Nanobody design against a cytochrome c oxidase subunit

The starting design is a nanobody whose three CDR loops rest against helices of a cytochrome c oxidase subunit from Neopterygii. All structures and outcomes here come from computation, and none reflects a measured affinity.

Target: MSETIEEKIKTYRTAPFDARFPNTNQTRNCYQNYLDFHRCNKALSSKGQDVAPCQWYQRVYKSLCPMGWVSKWDEQIENGNFPGKI

Starting design: QVQLQESGGGLVQAGGSLRLSCTTSGFTSSRYGISWFRQAPGEEREFVGAINLIYKVEDYADSVKGRFTISRDNAKNTFYLQMNSLKTEDTAVYYCAKGPPFGMIRNPASYAYWGQGTQVTVSS

This is the structural model for those sequences.
């Protein structure tokens, strides 16, 4: 049975985060939520729909991701050189 | 400080065309896009159209679809609203607005940065 995003978030919230020795699951959850935020925004924007439902992904990645990673990824998105598929 | 300034409004005959400009300045990138709204006397602000340059999507109100087009000057912080086949019901004050960097939202309450507006009057 595949895990839901909600189940993954609950597990991740109980784990300590240490940027010197990043947990692989925390790193995957951080990055996946960043991708899902942008994919959600793009899909809803293309339909002319309110992107407010996508805010869940943003709240999660802002709580899980180091600020430096998010700043770099945001710069890459703006410049069009972000390596992830969105 | 983020600033927006509309220009290019005026009086035009029905069936005519106008191009509005929205000049942006400040430290906020214009790559996320801009939205256009309009307001006739005694009415609420109405969504006209939006462009998002990151996701490369455009959205227009049904009342203007096919007649209005949003574009951008590649070298500048200026967005344009090209208005063709104008009708008397297009008479309004037109505003440009800058919302969240990754969203296009039709609700004017979601926008924090607005220009002063430019009057467009379409005569019969």
């Amino acid at each position: 049975m595949s895990e839901t995003i909600e189940e993954k978030i609950k597990t991740y919230r109980t784990a300590p985060f240490d940027a010197r020795f990043p947990n692989t699951n925390q790193t995957r959850n951080c990055y996946q939520n960043y991708l899902d935020f942008h994919r959600c925004n793009k899909a809803l924007s293309s339909k002319g729909q309110d992107v407010a439902p996508c805010q869940w992904y943003q709240r999660v990645y802002k709580s899980l991701c180091p600020m430096g990673w998010v700043s770099k990824w945001d710069e890459q998105i703006e410049n069009g050189n972000f390596p992830g598929k969105i | 400080q983020v600033q927006l300034q509309e220009s290019g409004g005026g009086l035009v005959q029905a069936g005519g065309s106008l191009r509005l400009s929205c000049t942006t300045s400040g430290f906020t990138s214009s790559r996320y896009g801009i939205s256009w709204f309009r307001q006739a006397p005694g009415e609420e602000r109405e969504f006209v159209g939006a462009i998002n340059l990151i996701y490369k999507v455009e959205d227009y109100a049904d009342s203007v679809k096919g007649r209005f087009t949003i574009s951008r000057d590649n070298a500048k912080n200026t967005f344009y609203l090209q208005m063709n086949s104008l009708k008397t019901e297009d008479t309004a004050v037109y505003y440009c607005a800058k919302g969240p960097p990754f969203g296009m939202i039709r609700n004017p309450a979601s926008y924090a940065y607005w220009g002063q507006g430019t009057q467009v009057t379409v005569s019969s």

Numbering is sequential along each chain, without an antibody scheme. In CDR1, Arg31 meets target Glu78. In CDR2, Ile54, Tyr55 and Val57 cover target Ile77 and the stretch from His38 to Ser46. In CDR3, Phe102 sits among target Phe37, His38, Asp74 and Ile77, while Met104 and Ile105 touch target Ser45 and Val51. Every swap is in the binder, and each variant is built on and compared with the incumbent, the best design so far.

1. In p.Arg31Lys + p.Met104Thr, the outgoing arginine hydrogen-bonds to the backbone of target Glu78, and the methionine rests on target Ser45. The pair is predicted to be harmless, and the incumbent stays. Lys31 forms a salt bridge with target Asp74 and Thr104 a backbone bond with target Val51, perhaps only offsetting what is lost.

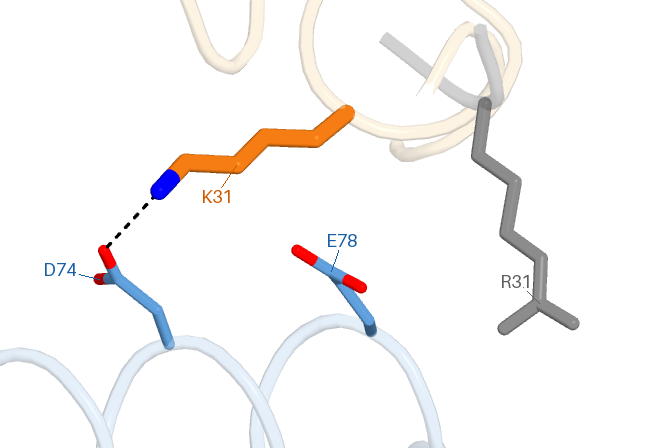
The p.Arg31Lys swap near target Asp74 and Glu78, with the old binder laid onto the new pose (old side chain gray, new orange, target blue). In every panel, a dashed line is a polar contact in that particular model; the text follows the consensus of the predictions, so the two can differ.

2. The variant p.Arg31Lys + p.Gly103Val replaces the same arginine and a glycine that grazes target Ser45 and Val51. It ranks about level and is not kept. Lys31 reproduces the arginine's contacts and Val103 only brushes the target, which may explain the tie.

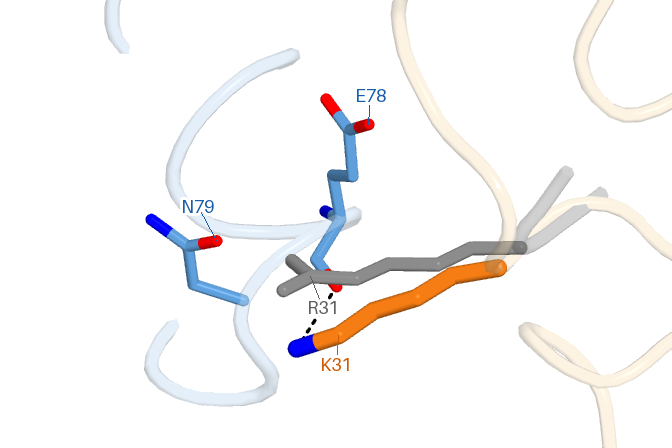
The p.Arg31Lys swap beside target Glu78 and Asn79.

3. With p.Tyr55Asn + p.Gly103Met, that glycine changes alongside a tyrosine that hydrogen-bonds to target His38 and lies against Asn41 and Lys42. The variant ranks lower. It cannot be placed reliably, so lost ring packing and crowding by methionine remain conjectures.

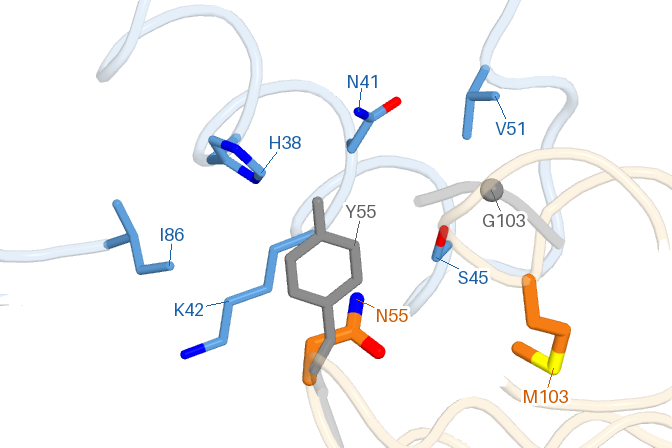
Both p.Tyr55Asn and p.Gly103Met laid onto the earlier pose, near target His38, Asn41 and Val51.

4. Next, p.Arg31Ile + p.Tyr55Gln replaces the side chains bonded to target Glu78 and His38. The calculation strongly disfavors it. No dependable pose emerges, possibly because two loops lose their footholds together.

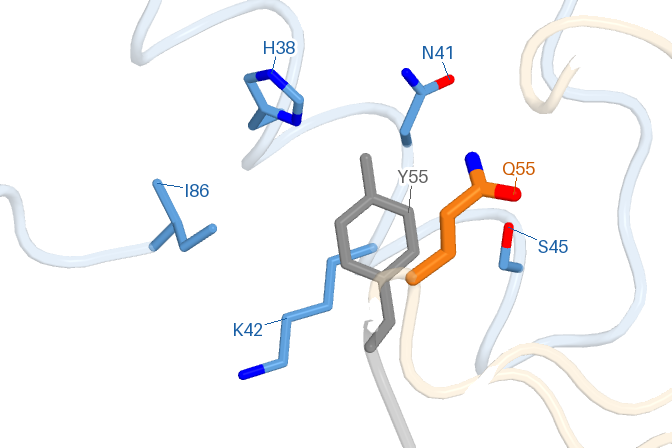
The p.Tyr55Gln swap on the earlier pose, near target His38, Asn41 and Lys42.

5. In p.Ser29Gly + p.Tyr32Pro, the serine skims target Glu78 and the tyrosine has no steady partner. The swaps are predicted to be harmless but are not retained. Contacts at both positions stay as they were, suggesting that neither contributes much in this pose.

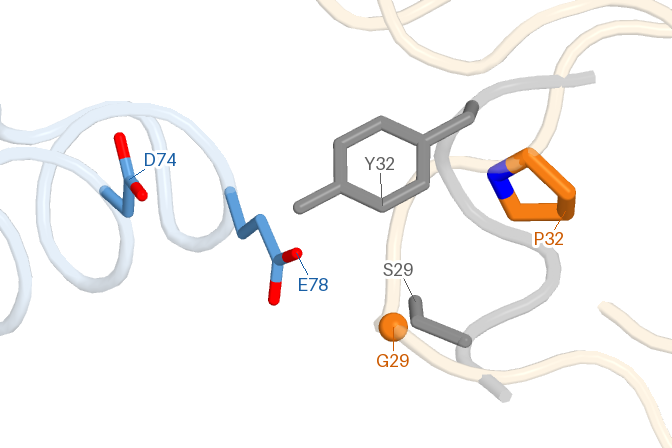
Both p.Ser29Gly and p.Tyr32Pro, with target Asp74 and Glu78.

6. The pair p.Arg31Tyr + p.Val57Tyr alters the arginine on target Glu78 and a valine against target Ser45 and Ser46. It is expected to hurt greatly. The pose is uncertain, though two added rings may be hard to accommodate.

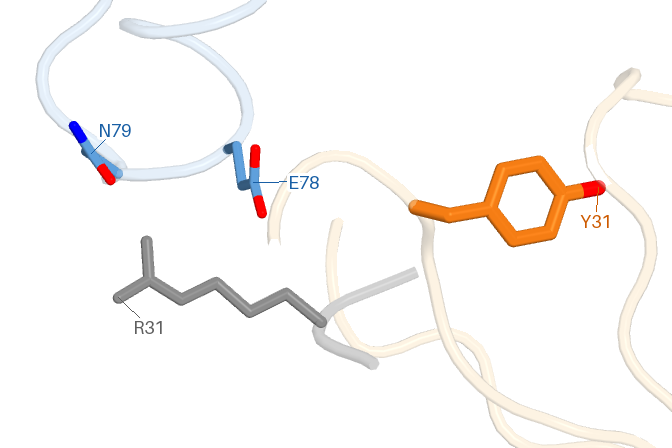
The p.Arg31Tyr swap on the earlier pose, beside target Glu78 and Asn79.

7. In p.Val57Tyr + p.Phe102Tyr, the valine swap recurs, and the ring among target Phe37, His38, Asp74 and Ile77 acquires a hydroxyl. The variant ranks lower. Without a trustworthy pose, extra bulk at 57 cannot be separated from the possible cost of burying a polar group at 102.

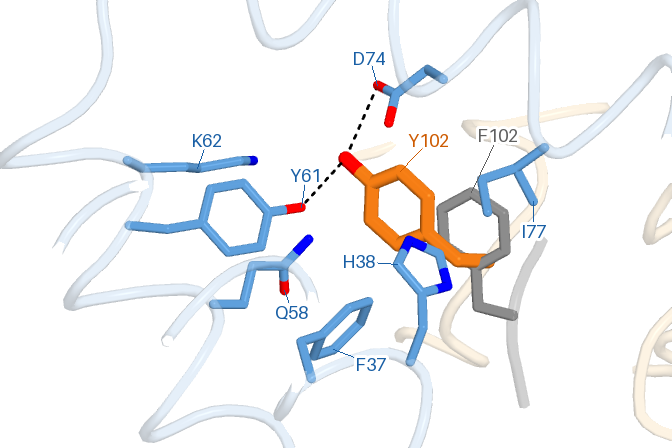
The p.Phe102Tyr swap with target Phe37, His38, Asp74 and Ile77.

8. Neither residue replaced in p.Ser30Lys + p.Lys56Glu touches the target steadily. The variant ranks higher and becomes the incumbent. Lys30 and Arg31 both make backbone-to-backbone hydrogen bonds with target Glu78, Arg31 reaches target Gly80, and Glu56 has no steady partner. Because the new bonds use the main chain, better seating of CDR1 is a likelier cause than charge pairing.

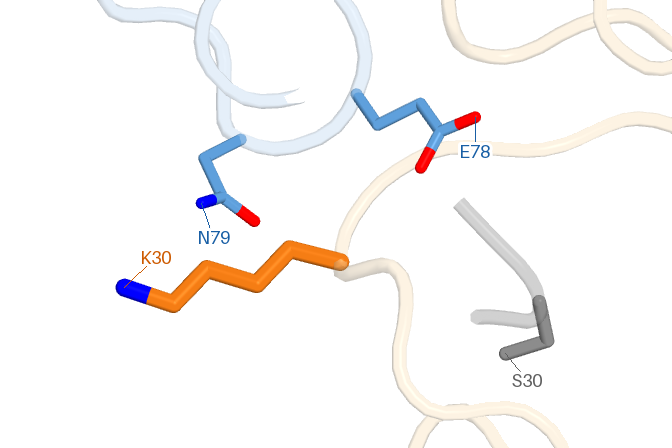
The p.Ser30Lys swap near target Glu78 and Asn79, with the old binder laid onto the new pose.

9. The variant p.Arg31Lys + p.Ile105Val changes the arginine at target Glu78 and Gly80, and an isoleucine now scarcely reaching target Val51. It is favored by the calculation and carried forward. Lys31 keeps the backbone bond and adds packing on target Glu78, while Val105 has no stable contact. A closer CDR1 fit may be responsible, though neither swap is tested alone.

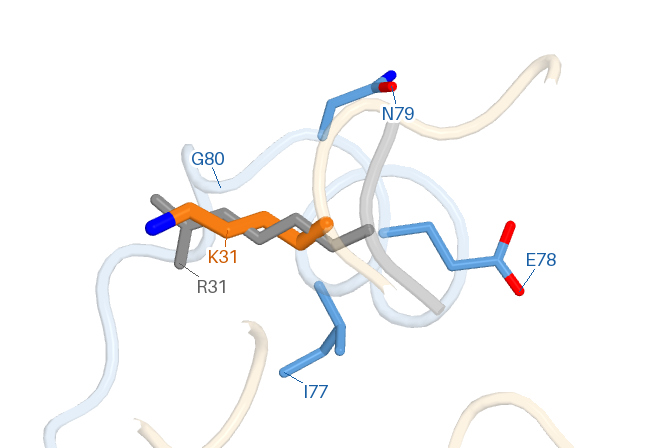
The p.Arg31Lys swap along target Ile77 to Gly80.

10. In p.Lys30Arg + p.Lys31Arg, both outgoing lysines bond through their backbones to target Glu78. The change is predicted to be harmful. Arg31 preserves its position's contacts, but Arg30 bonds instead to the backbone of target Asn79, and binder Ser29 loses a hydrogen bond to target Glu78. With charge conserved, side-chain shape probably matters.

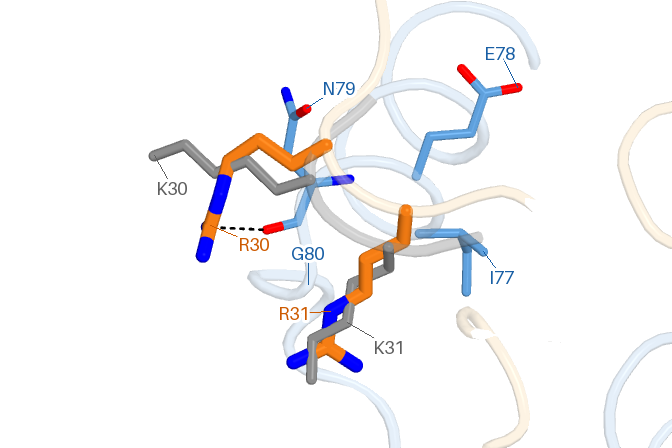
Both p.Lys30Arg and p.Lys31Arg along target Ile77 to Gly80.

11. The pair p.Tyr55His + p.Val57Ser shrinks a tyrosine bonded to target His38 and Asn41 and a valine touching target Lys42 and Ser46. It ranks lower. The binder shifts, leaving His55 on target Ser45 and Ser57 hardly engaged, while Lys31 releases target Glu78. Smaller, more polar side chains may support this pose poorly.

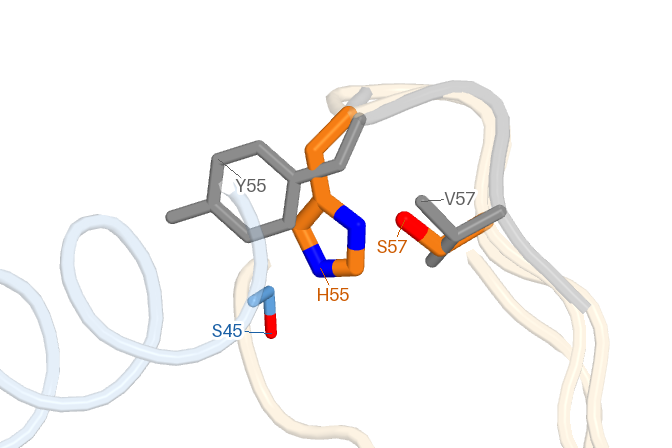
Both p.Tyr55His and p.Val57Ser near target Ser45, with the old binder laid onto the new pose.

12. With p.Tyr55Phe + p.Phe102Ile, the tyrosine on target His38 and Asn41 loses its hydroxyl, and the ring spanning target Phe37 and Ile77 becomes aliphatic. The variant ranks far lower. In a shifted pose, Phe55 touches only target Lys42, and Ile102 occupies much of the tyrosine's former patch. Lys30 and Lys31 lose their backbone bonds to target Glu78, a plausible source of the penalty.

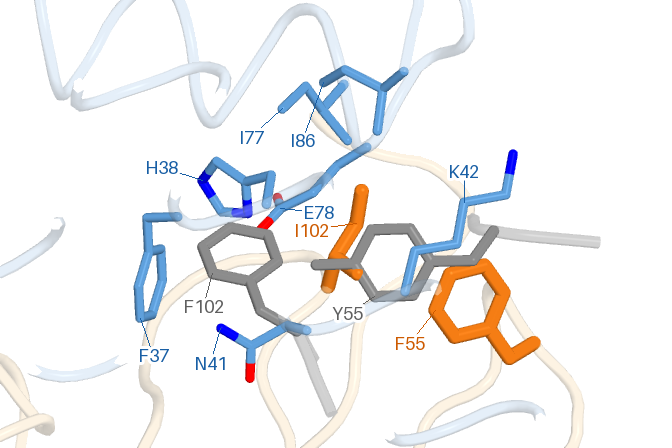
Both p.Tyr55Phe and p.Phe102Ile with target His38, Lys42 and Ile77.

13. The variant p.Tyr55Phe + p.Phe102Glu replaces the same two residues around target His38. It is strongly disfavored. No reliable placement results, but a carboxylate would plausibly suit neither the target's nonpolar Phe37 and Ile77 nor its acidic Asp74 and Glu78.

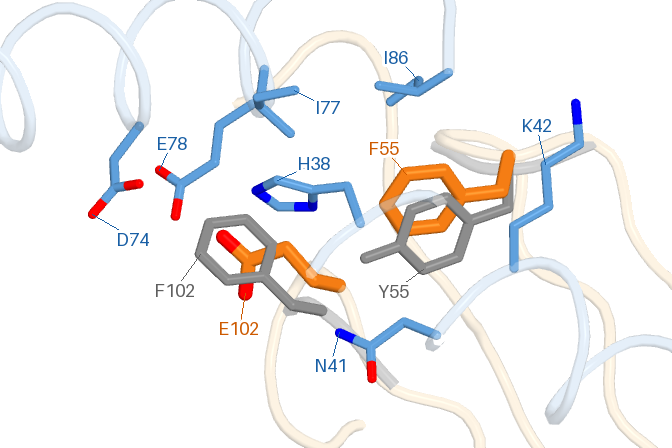
Both p.Tyr55Phe and p.Phe102Glu on the earlier pose, near target His38, Asp74 and Ile77.

14. In p.Lys31Ser + p.Tyr55Leu, the lysine lies on target Glu78 and Gly80, and the tyrosine on target His38, Asn41, Lys42 and Ile86. The pair is expected to help and enters the incumbent. Ser31 keeps the backbone bond, Leu55 rests on target Lys42, and a shift brings Tyr32 and Ile54 onto target Glu78. Since both swapped positions lose contacts, the gain probably comes from the repositioning.

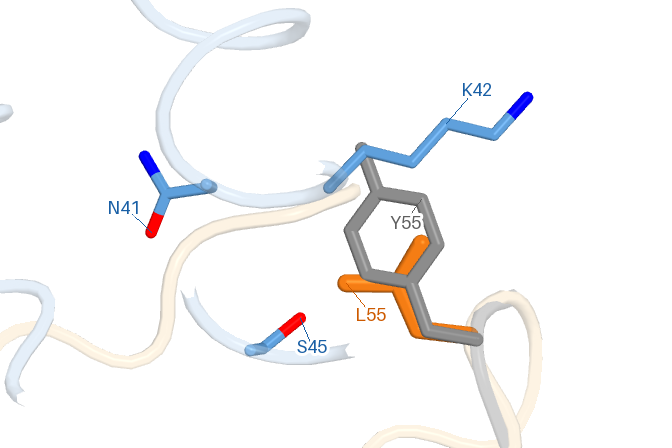
The p.Tyr55Leu swap near target Asn41, Lys42 and Ser45, with the old binder laid onto the new pose.

15. The pair p.Leu55Tyr + p.Gly103Val changes the leucine on target Lys42 and a glycine lightly touching target Phe37 and Asn41. It is predicted to be very harmful. Tyr55 regains its bonds to target His38 and Asn41, but the binder moves and CDR1 loses backbone bonds to target Glu78 and Asn79, apparently a poor exchange.

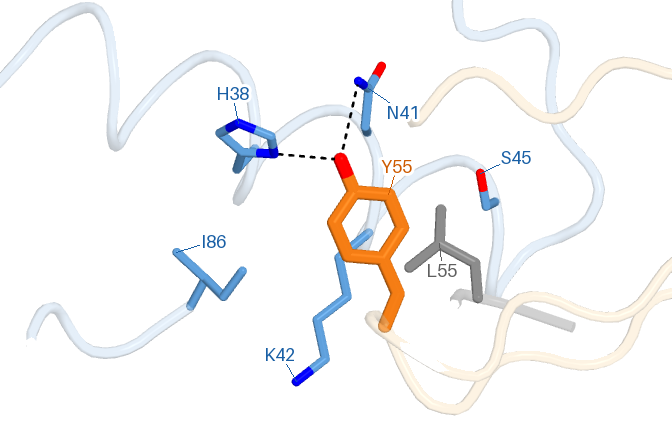
The p.Leu55Tyr swap beside target His38, Asn41 and Lys42.

16. In p.Leu55Tyr + p.Met104Thr, that leucine changes with a methionine whose backbone bonds to target Asn41. The variant ranks far lower. Thr104 engages target Ser45, Tyr55 recovers its bonds, and the same CDR1 contacts disappear. The repetition suggests that tyrosine conflicts with the newer pose, although neither variant isolates it.

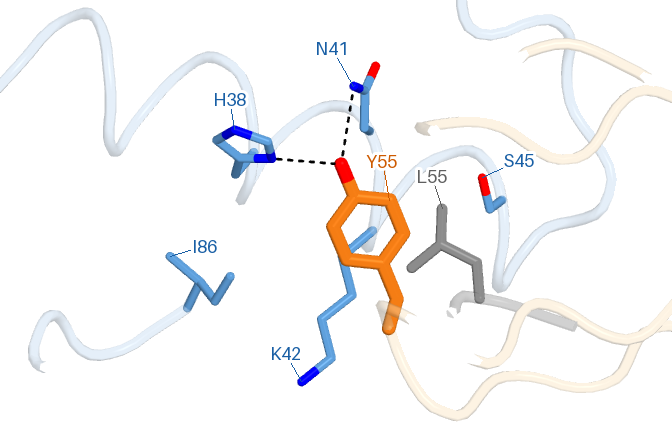
The p.Leu55Tyr swap with target His38, Asn41 and Ser45.

17. The variant p.Lys98Tyr + p.Pro101Lys replaces a lysine salt-bridged to target Glu78 and a proline nestled among target His38, Asp74, Ile77 and Glu78. It is expected to hurt severely. The pose is unresolved, and losing either the charge pair or the proline's rigidity could be responsible.

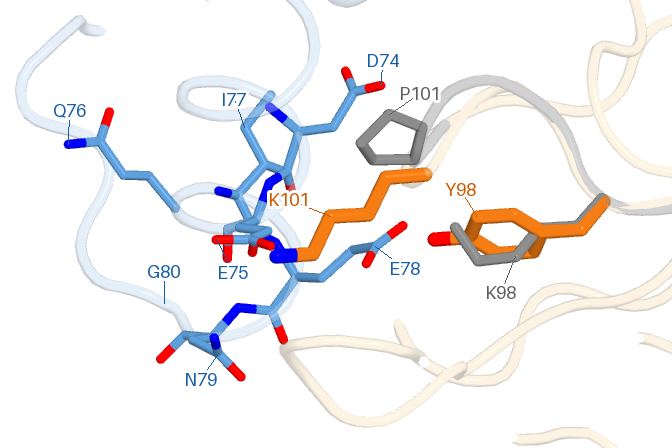
Both p.Lys98Tyr and p.Pro101Lys on the earlier pose, along target Asp74 to Gly80.

18. With p.Ile54Leu + p.Pro101Phe, the same proline changes alongside the isoleucine on target Glu78. The calculation heavily disfavors the pair. No convincing pose is found; the proline's site may be too tight for phenylalanine, though the leucine could also contribute.

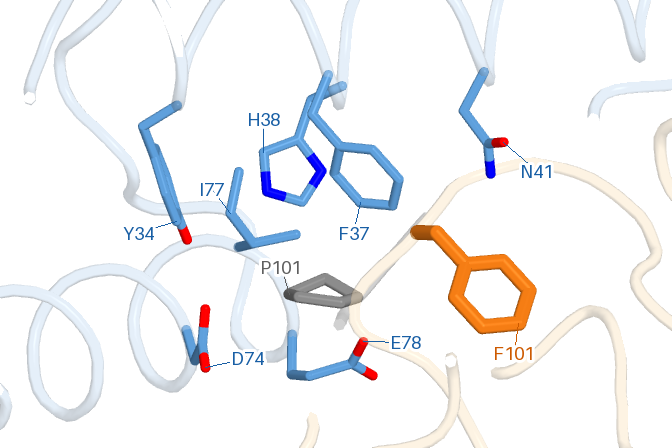
The p.Pro101Phe swap with target His38, Asp74, Ile77 and Glu78.

The best design is variant 14, which carries p.Ser30Lys + p.Arg31Ser + p.Tyr55Leu + p.Lys56Glu + p.Ile105Val. It ranks far higher than the start, and its interface is predicted with moderate confidence.

Final design: QVQLQESGGGLVQAGGSLRLSCTTSGFTSKSYGISWFRQAPGEEREFVGAINLILEVEDYADSVKGRFTISRDNAKNTFYLQMNSLKTEDTAVYYCAKGPPFGMVRNPASYAYWGQGTQVTVSS

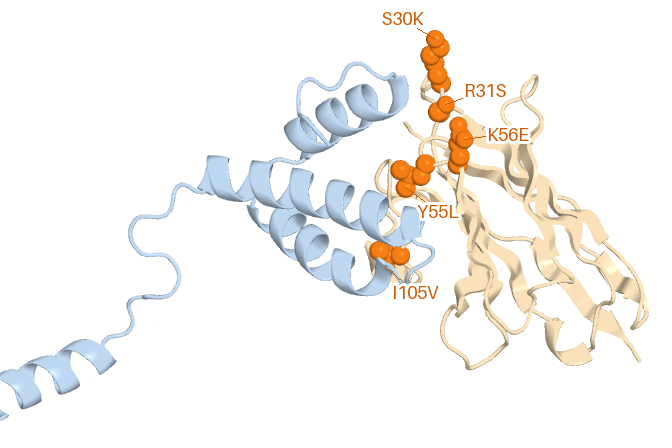
The final complex, with the target pale blue, the binder pale orange and side chains that differ from the start as orange spheres.

The predictions favor a binder that surrounds target Glu78. Binder Ser29 offers it a hydrogen bond, Lys98 a positive charge, and Tyr32 and Ile54 packing surfaces. Binder positions 30 and 31 hold target Asn79 and Glu78 through the main chain, so a small serine suffices at 31. Around target His38, Lys42 and Ile77, the preferred side chains are nonpolar: a compact proline at 101, phenylalanine at 102 and, in the final pose, leucine at 55. Binder Pro100 and Val105 cover target Phe37, while polar Asn107 and Ser110 reach target Gln55 and Gln58.

The calculation disfavors variants that replace binder Pro101 or Phe102, put tyrosine at 57, or restore Tyr55 in the final pose, although paired swaps leave individual blame uncertain. Above all, it argues against gaining local contacts at the expense of CDR1's backbone hold on target Glu78.